The target is a bacterial CocE/NonD family hydrolase: MVSGLDIIFPAEGGVQLGAWLFPPEPSGPGPAITMAHGYAGTREHGLERFARAFADAGLVVLVHDHRNFGTSGGAQRGDIDPWQQIADWRRANSYLETRPEVDAKRIGLWGTSYAGGHAIVLGATDRRLRCIVAQAPTISRYEQGPRRVSPDALPALEGAFNTDERAQLRGEPPRRQAVVSADPSVPAAYRALEAIDFYLQPVPAGHWDNEVTLRSTRAARMYEPGNWNSRLADAVVACSRPRRQDHCHRRCTCGLRTRA

The starting nanobody, numbered sequentially rather than by an antibody scheme, is: QVQLQESGGGLVQAGGSLRLSCAAAGRTPSIFAMGWFRQAPGKEREFVGTMLLKSGRPYYADSVKGRFIISRDNAKNTVYLQMNSLKPEDTAVYYCAADGWGRESGGEYDYWGQGTQVTVSS

Folding the sequences together gives this model.
């Protein structure tokens, strides 16, 4: 079994990102993959199994925590800016390509859900990537909005965004909400009860709290990674969600083609 | 349609115990979670706890954690609420509720029982 090493590397603004590095078996530069979790998740939320599978297949694997999460730094715990996460991931790609055990011409990227959207954007904009895997990617949070927030509740949600903005203008910290809650009276970013087991799984103390900023929800509603689909090279894999075992295998295999 | 029926309510002295049952009938395979809410006179209905049926994991409100235990009988589609160390503040109508599969933005309890009265005397 390949063991992951805890490391850190710097991102924009001097923010240190915490990560696992799974080195290759002994010898020469080899292929590599970089990975990160979706919305409000950390590498401790089940990514080790995927990382070990890639490492056992002979890849160097880098799995980082996003800014403001896990062991990574940042100014505001639980604050999610998807474009900052994408920029930080470009820095992870740069870190990985400079390592002596990595063949810089054979770097891939794997992202799931919200970070599957990040993978689409990075696949379209970072030409150092040989291929990407976008597992159950977010394509348009605007088009998903009515399924997550009823039309009757939308004015109250927008009002909360505006109140939060006015409070921040006055110097108050960003308002917060739970990531998940079993209590429907508690505002939460994800209201699906099936997400509770995933987010509330045991993780090391201090690595994760059940909180995100309310402005993270606002930012997510403007996140349109699908707009970048037409700029992708042909090396994109769009896989079904992890909980849906009956999803099309053909899409996954069709997307594994790579272009230099 | 899912139909829920609570039973086991009654009068009990403070410090005592009571066990509620909630039986689900109808299209049971469509239920993802079964849980408990309560409403005291003049107050809003509040969450007590729920069990996610796939994992079997229970989740509780802070006010009852450590005193109340949710369990299930897999063979009978029944969820139980064991209430220990009861206090007068636990006096309420207790409702069983269920959330069904197939909702992408779920987390709303769509099915409710008629409720059972629990009264805790001093």
């Amino acid at each position: 079994m390949v063991s992951g090493l805890d490391i850190i590397f710097p991102a924009e603004g001097g923010v240190q990102l915490g990560a696992w590095l799974f080195p290759p078996e002994p010898s020469g530069p080899g292929p590599a993959i970089t990975m990160a979790h979706g919305y409000a998740g950390t590498r401790e939320h089940g990514l080790e199994r995927f990382a070990r599978a890639f490492a056992d297949a002979g890849l160097v694997v880098l799995v980082h925590d996003h800014r403001n999460f896990g062991t990574s730094g940042g100014a505001q715990r639980g604050d999610i800016d998807p474009w900052q996460q994408i920029a930080d991931w470009r820095r992870a790609n740069s870190y990985l390509e400079t390592r002596p055990e990595v063949d810089a011409k054979r770097i891939g990227l794997w992202g799931t859900s919200y970070a599957g959207g990040h993978a689409i954007v990075l696949g379209a904009t970072d030409r150092r990537l040989r291929c990407i895997v976008a597992q159950a990617p977010t394509i348009s949070r605007y088009e998903q909005g009515p399924r997550r927030v009823s039309p009757d509740a939308l004015p109250a949600l927008e009002g909360a965004f505006n109140t939060d903005e006015r409070a921040q203008l006055r110097g108050e910290p960003p308002r917060r909400q739970a990531v998940v809650s079993a209590d429907p009276s508690v505002p939460a970013a994800y209201r699906a009860l099936e997400a509770i087991d995933f987010y509330l799984q045991p993780v090391p103390a201090g690595h994760w709290d059940n909180e995100v900023t309310l402005r993270s929800t606002r930012a997510a509603r403007m996140y349109e990674p699908g707009n970048w689909n037409s700029r992708l090279a042909d090396a994109v894999v769009a896989c079904s969600r992890p909980r849906r075992q009956d999803h099309c295998h053909r899409r996954c295999t069709c997307g594994l083609r790579t272009r230099a | 349609q899912v139909q829920l029926q609570e039973s086991g309510g009654g009068l009990v002295q403070a410090g005592g115990s009571l066990r509620l049952s909630c039986a689900a009938a109808g299209r049971t395979p469509s239920i993802f979670a079964m849980g408990w809410f309560r409403q005291a006179p003049g107050k809003e209905r509040e969450f007590v706890g729920t069990m996610l049926l796939k994992s079997g994991r229970p989740y509780y409100a802070d006010s009852v954690k450590g005193r109340f235990i949710i369990s299930r009988d897999n063979a009978k589609n029944t969820v139980y609420l064991q209430m220990n160390s009861l206090k007068p503040e636990d006096t309420a109508v207790y409702y069983c509720a269920a959330d069904g599969w197939g909702r992408e933005s779920g987390g709303e309890y769509d099915y409710w029982g008629q409720g059972t009265q629990v009264t805790v005397s001093s």

All structures and effects described here are computed predictions of the interface, not measurements.

The first design combines G106D and Y109M in the binder's CDR3. G106 grazes target R191 and A192, while Y109 rests against target P184 and L193. The pair is predicted to weaken binding sharply, and no reliable pose emerges. Losing the aromatic ring or adding a charge could be responsible. The starting nanobody remains the incumbent, the best design so far.

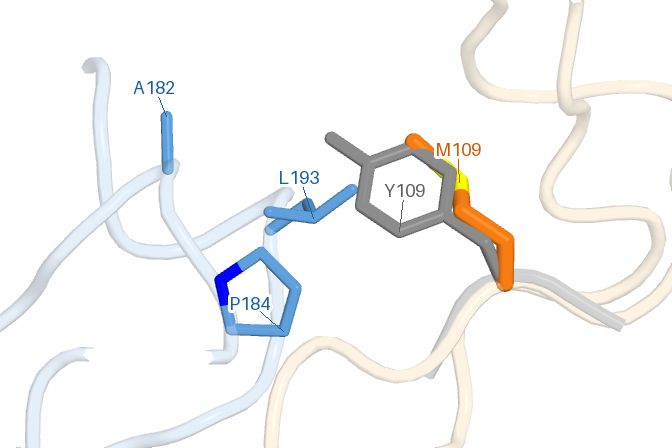
Y109M is overlaid on the earlier pose near target P184 and L193, with the old side chain gray, the new one orange and target residues blue. Here and below, any dashes link polar atoms that lie close in one sampled model; a bond that most other predictions lack is treated as absent in the text.

Next, G106S accompanies Y59N in CDR2. Y59 lies against target I196 and L200 and hydrogen-bonds to target D197. The predicted effect is strongly negative, again without a dependable pose. Asparagine is probably too short to replace the tyrosine's contacts, though the two substitutions cannot be separated here.

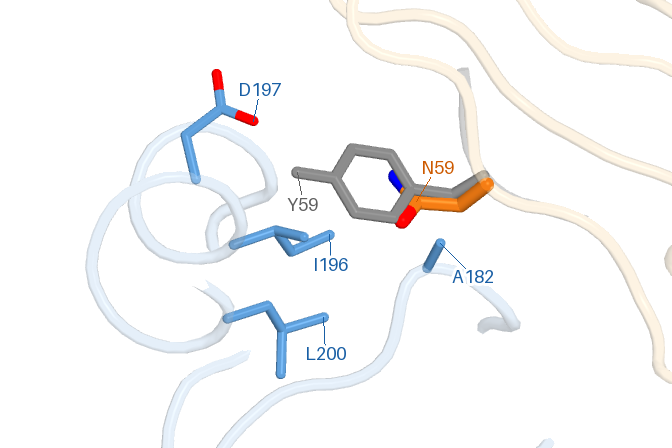
Y59N is overlaid on the earlier pose beside target I196, D197 and L200.

A33P in CDR1 is paired with D99Y in CDR3. A33 only brushes target L193, whereas D99 packs against it. Predicted binding is essentially unchanged. Both new residues contact that leucine, but binder F32 loses its hold on target L193 and E194, so gains and losses may cancel.

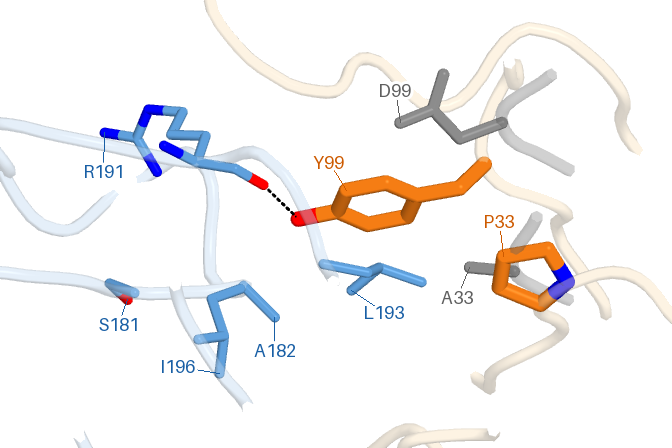
D99Y and A33P are shown near target L193 and I196.

S55A and Y59F remove two CDR2 hydroxyls, each hydrogen-bonded to target D197. This design is predicted to weaken binding. F59 still covers target I196 and L200 and adds A182, but A55 hardly reaches the aspartate. The carboxylate loses two partners, a likely cost that nonpolar packing does not repay.

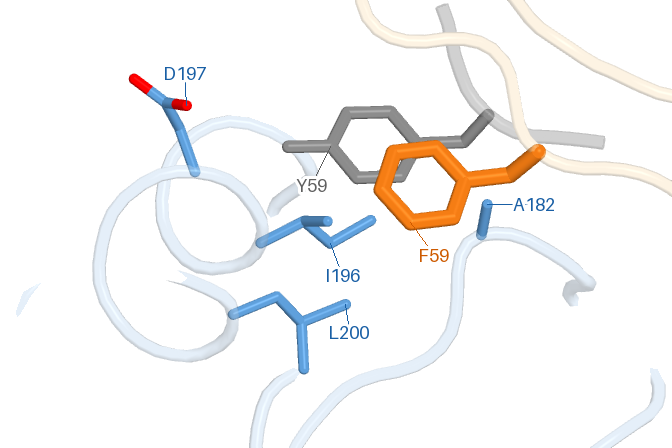
Y59F is shown with target A182, I196, D197 and L200.

R57E reverses the charge of a CDR2 residue that lightly touches target D197. Alone, it has a large negative predicted effect, and the model finds no convincing pose. Repulsion between the new glutamate and the target's aspartate is a plausible cause.

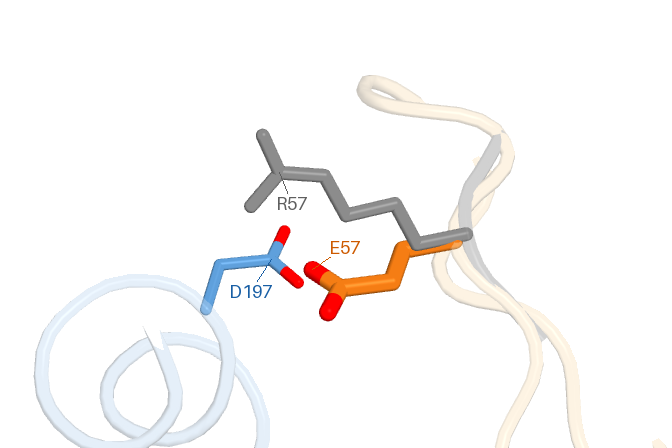
R57E is overlaid on the earlier pose near target D197.

In CDR3, W101K is combined with G106S. W101 skims target E194, and G106 skims target R191 and A192. Together they are predicted to strengthen binding, and this design becomes the incumbent. S106 makes a backbone hydrogen bond with target R191, while K101 has no lasting contact. Elsewhere, binder R57 bonds to the backbone of target L200 and framework F47 reaches target P184. Better seating of the loops may explain the gain, but neither substitution can claim it alone.

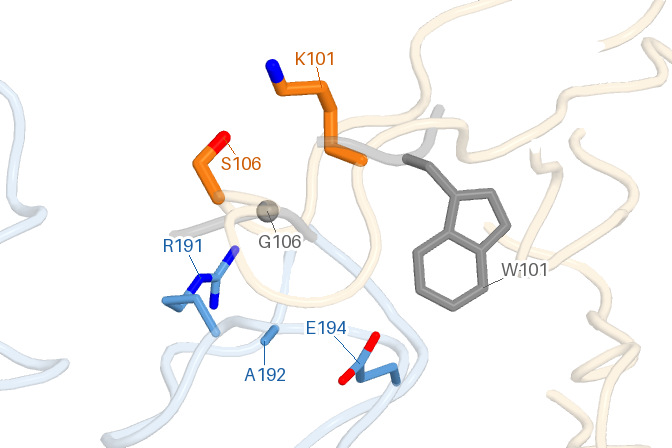
G106S and W101K are shown with target R191, A192 and E194.

F32P replaces a CDR1 ring that now has only a faint contact with target E194. The predicted effect is neutral. P32 packs against target L193, but binder Y109 leaves that leucine and binder R103 loses a backbone hydrogen bond with target E194, apparently an even trade.

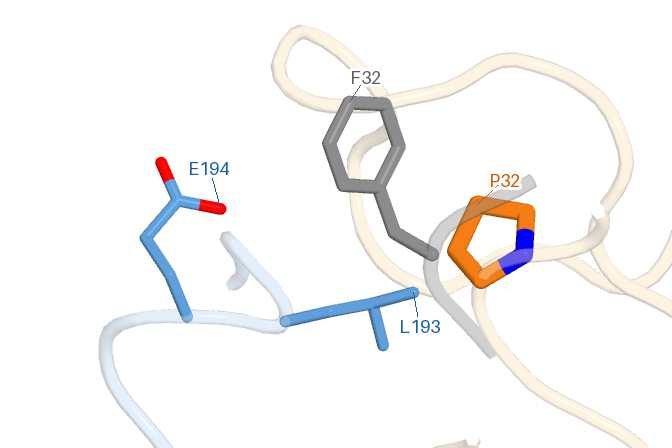
F32P is shown beside target L193 and E194.

The next design carries R57W and G102N. R57 bonds to the backbone of target L200, and G102, in CDR3, sits loosely by target A192, L193 and E194. Binding is predicted to weaken greatly. Neither new side chain makes more than a glancing contact, and binder R103 and G107 also lose backbone hydrogen bonds to the target. Tryptophan may be a poor substitute for arginine's flexible, positive reach, although the asparagine could contribute.

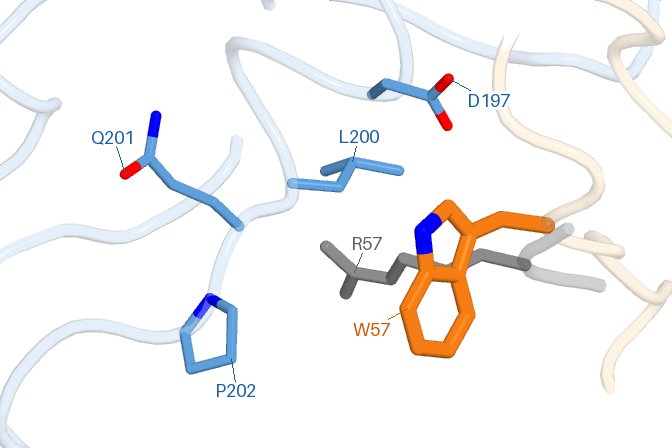
R57W is shown with target D197, L200, Q201 and P202.

Y59R comes with D99N. In the incumbent, Y59 covers target A182, I196 and L200 and bonds to D197, while D99 leans on target L193. The predicted effect is negative. N99 keeps its contact, but R59 gives up target I196 and D197 and bonds to the L200 backbone, which binder R57 releases. The arginine seems to duplicate a neighbor's job while leaving the tyrosine's partly undone.

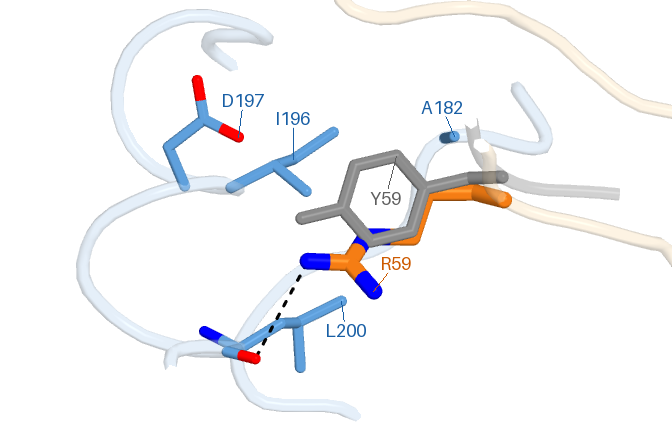
Y59R is shown with target A182, I196, D197 and L200.

G102N returns with L52N in CDR2. L52 packs against target I196 and D197, and G102 has only its light contacts around target L193. Predicted binding stays about level, so the incumbent is kept. Both asparagines touch target L193. N52 hydrogen-bonds to target D197, and N102 to target E194 and the L193 backbone. These bonds may offset others lost at binder R103 and G107. Tolerance of N102 here points toward R57W as the earlier problem.

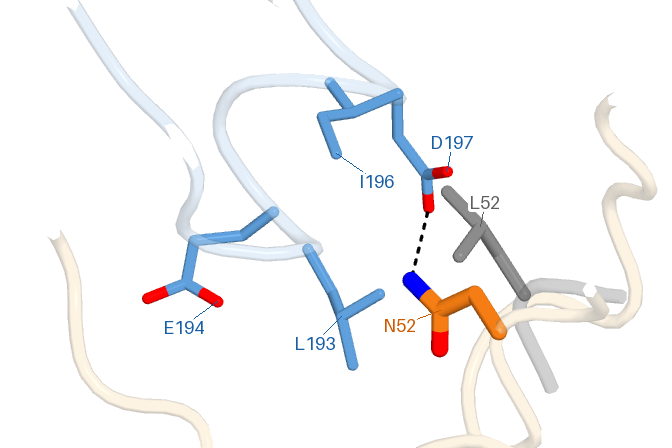
L52N is shown with target L193, E194, I196 and D197.

L52K places a positive charge where the leucine meets target I196 and D197. It is predicted to weaken binding severely, leaving no trustworthy pose. Despite the nearby aspartate, a long, charged side chain may be hard to accommodate against the target's nonpolar residues.

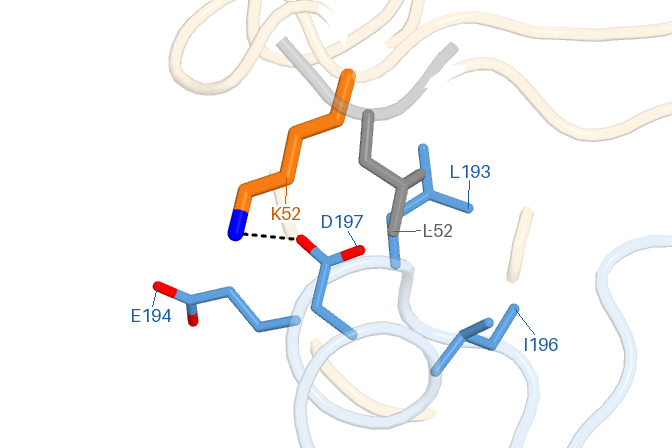
L52K is shown with target L193, E194, I196 and D197.

Y59F is now paired with the reversion S106G. Y59 supplies a hydrogen bond to target D197, and S106 a backbone bond with target R191. The predicted effect is negative. Both bonds vanish, and F59 contacts target S181, A182 and L200 but no longer I196. Both phenylalanine designs thus suggest that the tyrosine hydroxyl is useful, though neither isolates it.

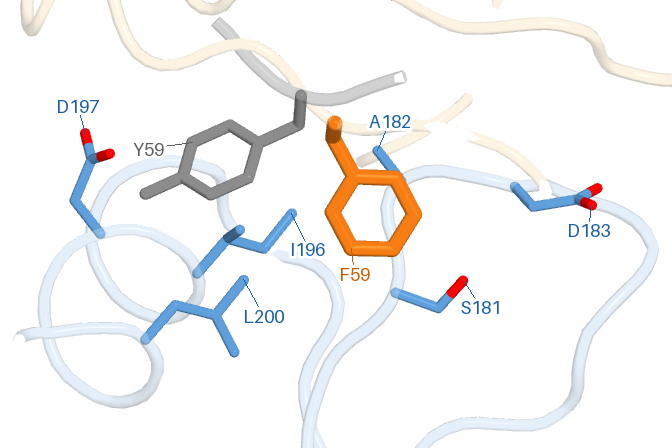
Y59F is shown with target S181, A182, I196, D197 and L200.

L52I and P58A both alter CDR2, where L52 contacts target I196 and D197 and P58 makes no sustained contact. Binding is predicted to change little. I52 retains only target D197, A58 stays clear of the target, and binder R57 loses its bond to target L200. A side chain of leucine's size appears acceptable, and that arginine bond dispensable here.

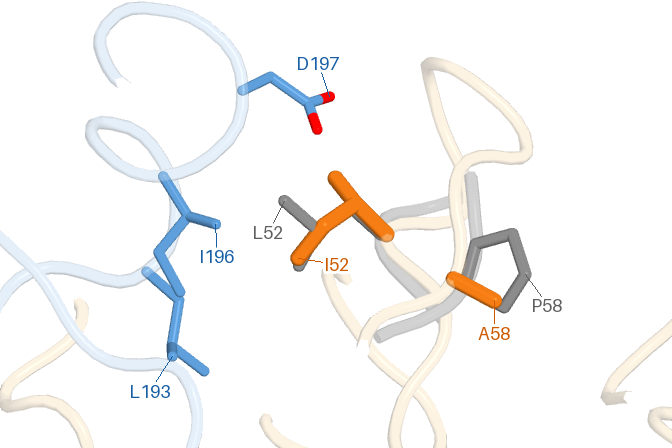
L52I and P58A are shown near target L193, I196 and D197.

L52Y puts an aromatic ring in place of the leucine against target I196 and D197. The predicted effect is large and negative. Y52 touches target E194 and D197 but not I196, and binder R57, G107 and Y109 lose their respective contacts with target L200, R191 and P184. The ring is probably too bulky, disturbing the fit well beyond its own position.

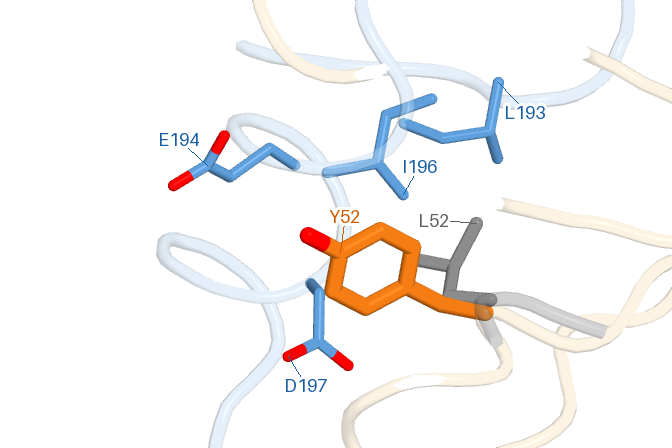
L52Y is shown with target L193, E194, I196 and D197.

S106I enlarges the CDR3 residue that makes a backbone bond with target R191. Predicted binding is about the same, and the substitution is not carried forward. I106 still bonds to that arginine and packs against target A182, L193 and I196. However, the pose shifts and binder Y59 loses target I196 and D197, so the new packing seems to replace existing contacts rather than add to them.

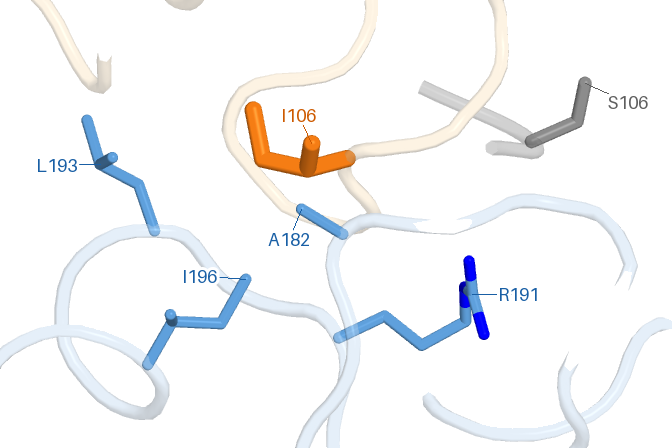
S106I is shown near target A182, R191, L193 and I196, with the old binder overlaid on the new pose.

D99I changes the CDR3 aspartate that rests on target L193. This substitution is predicted to strengthen binding and yields a new incumbent. I99 touches the same leucine, presumably a better match than a carboxylate against a nonpolar surface. Binder K54 gains a salt bridge with target E194, and binder E104 gains packing and a backbone bond with target L193, while binder R103, G107 and Y109 give up contacts. Size and shape probably matter too, since tyrosine and asparagine brought no gain in their paired designs.

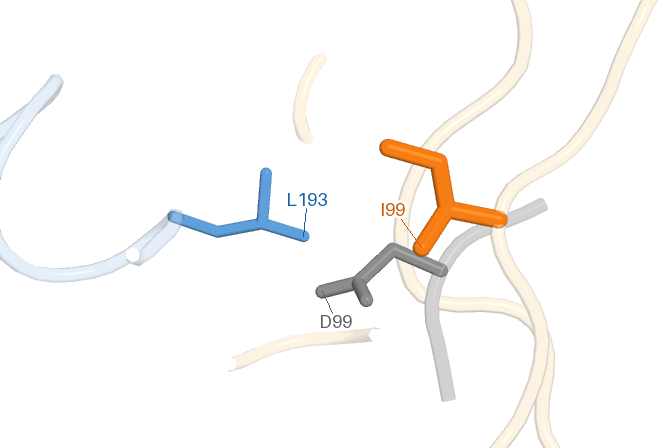
D99I is shown beside target L193.

The best design carries D99I, W101K and G106S, has a confidently modelled interface, and is predicted to bind much more strongly than the start: QVQLQESGGGLVQAGGSLRLSCAAAGRTPSIFAMGWFRQAPGKEREFVGTMLLKSGRPYYADSVKGRFIISRDNAKNTVYLQMNSLKPEDTAVYYCAAIGKGRESSGEYDYWGQGTQVTVSS

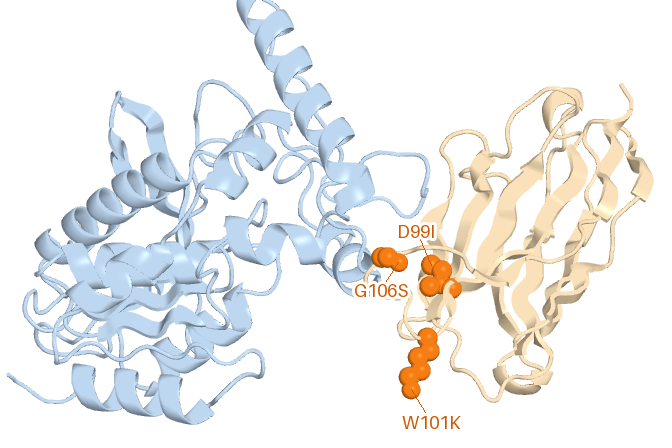
The final complex shows the target in pale blue and the binder in pale orange, with substituted side chains as orange spheres.

Against this target, the predictions favor nonpolar packing on the helical residues L193, I196 and L200, with polar partners for the neighboring E194 and D197. On the binder, that means an aliphatic isoleucine at 99, a medium-sized uncharged residue at 52, and tyrosine at 59 for both its ring and its hydroxyl. Binder S55 and R57 supply further hydrogen bonds around target D197, and binder K54 pairs with target E194. Binder F37, F47 and Y109 provide aromatic cover for the target loop at P184, while E104 and S105 in CDR3 bond backbone to backbone with target L193 and A192. K101 and S106 are favored as a pair, although neither holds a steady contact in the final model.

The predictions argue against lysine or tyrosine at binder position 52 and glutamate at 57. Less directly, they also disfavor tryptophan at 57, replacing Y59, and combining G106D with Y109M. Added contacts appear to help little when they displace existing ones.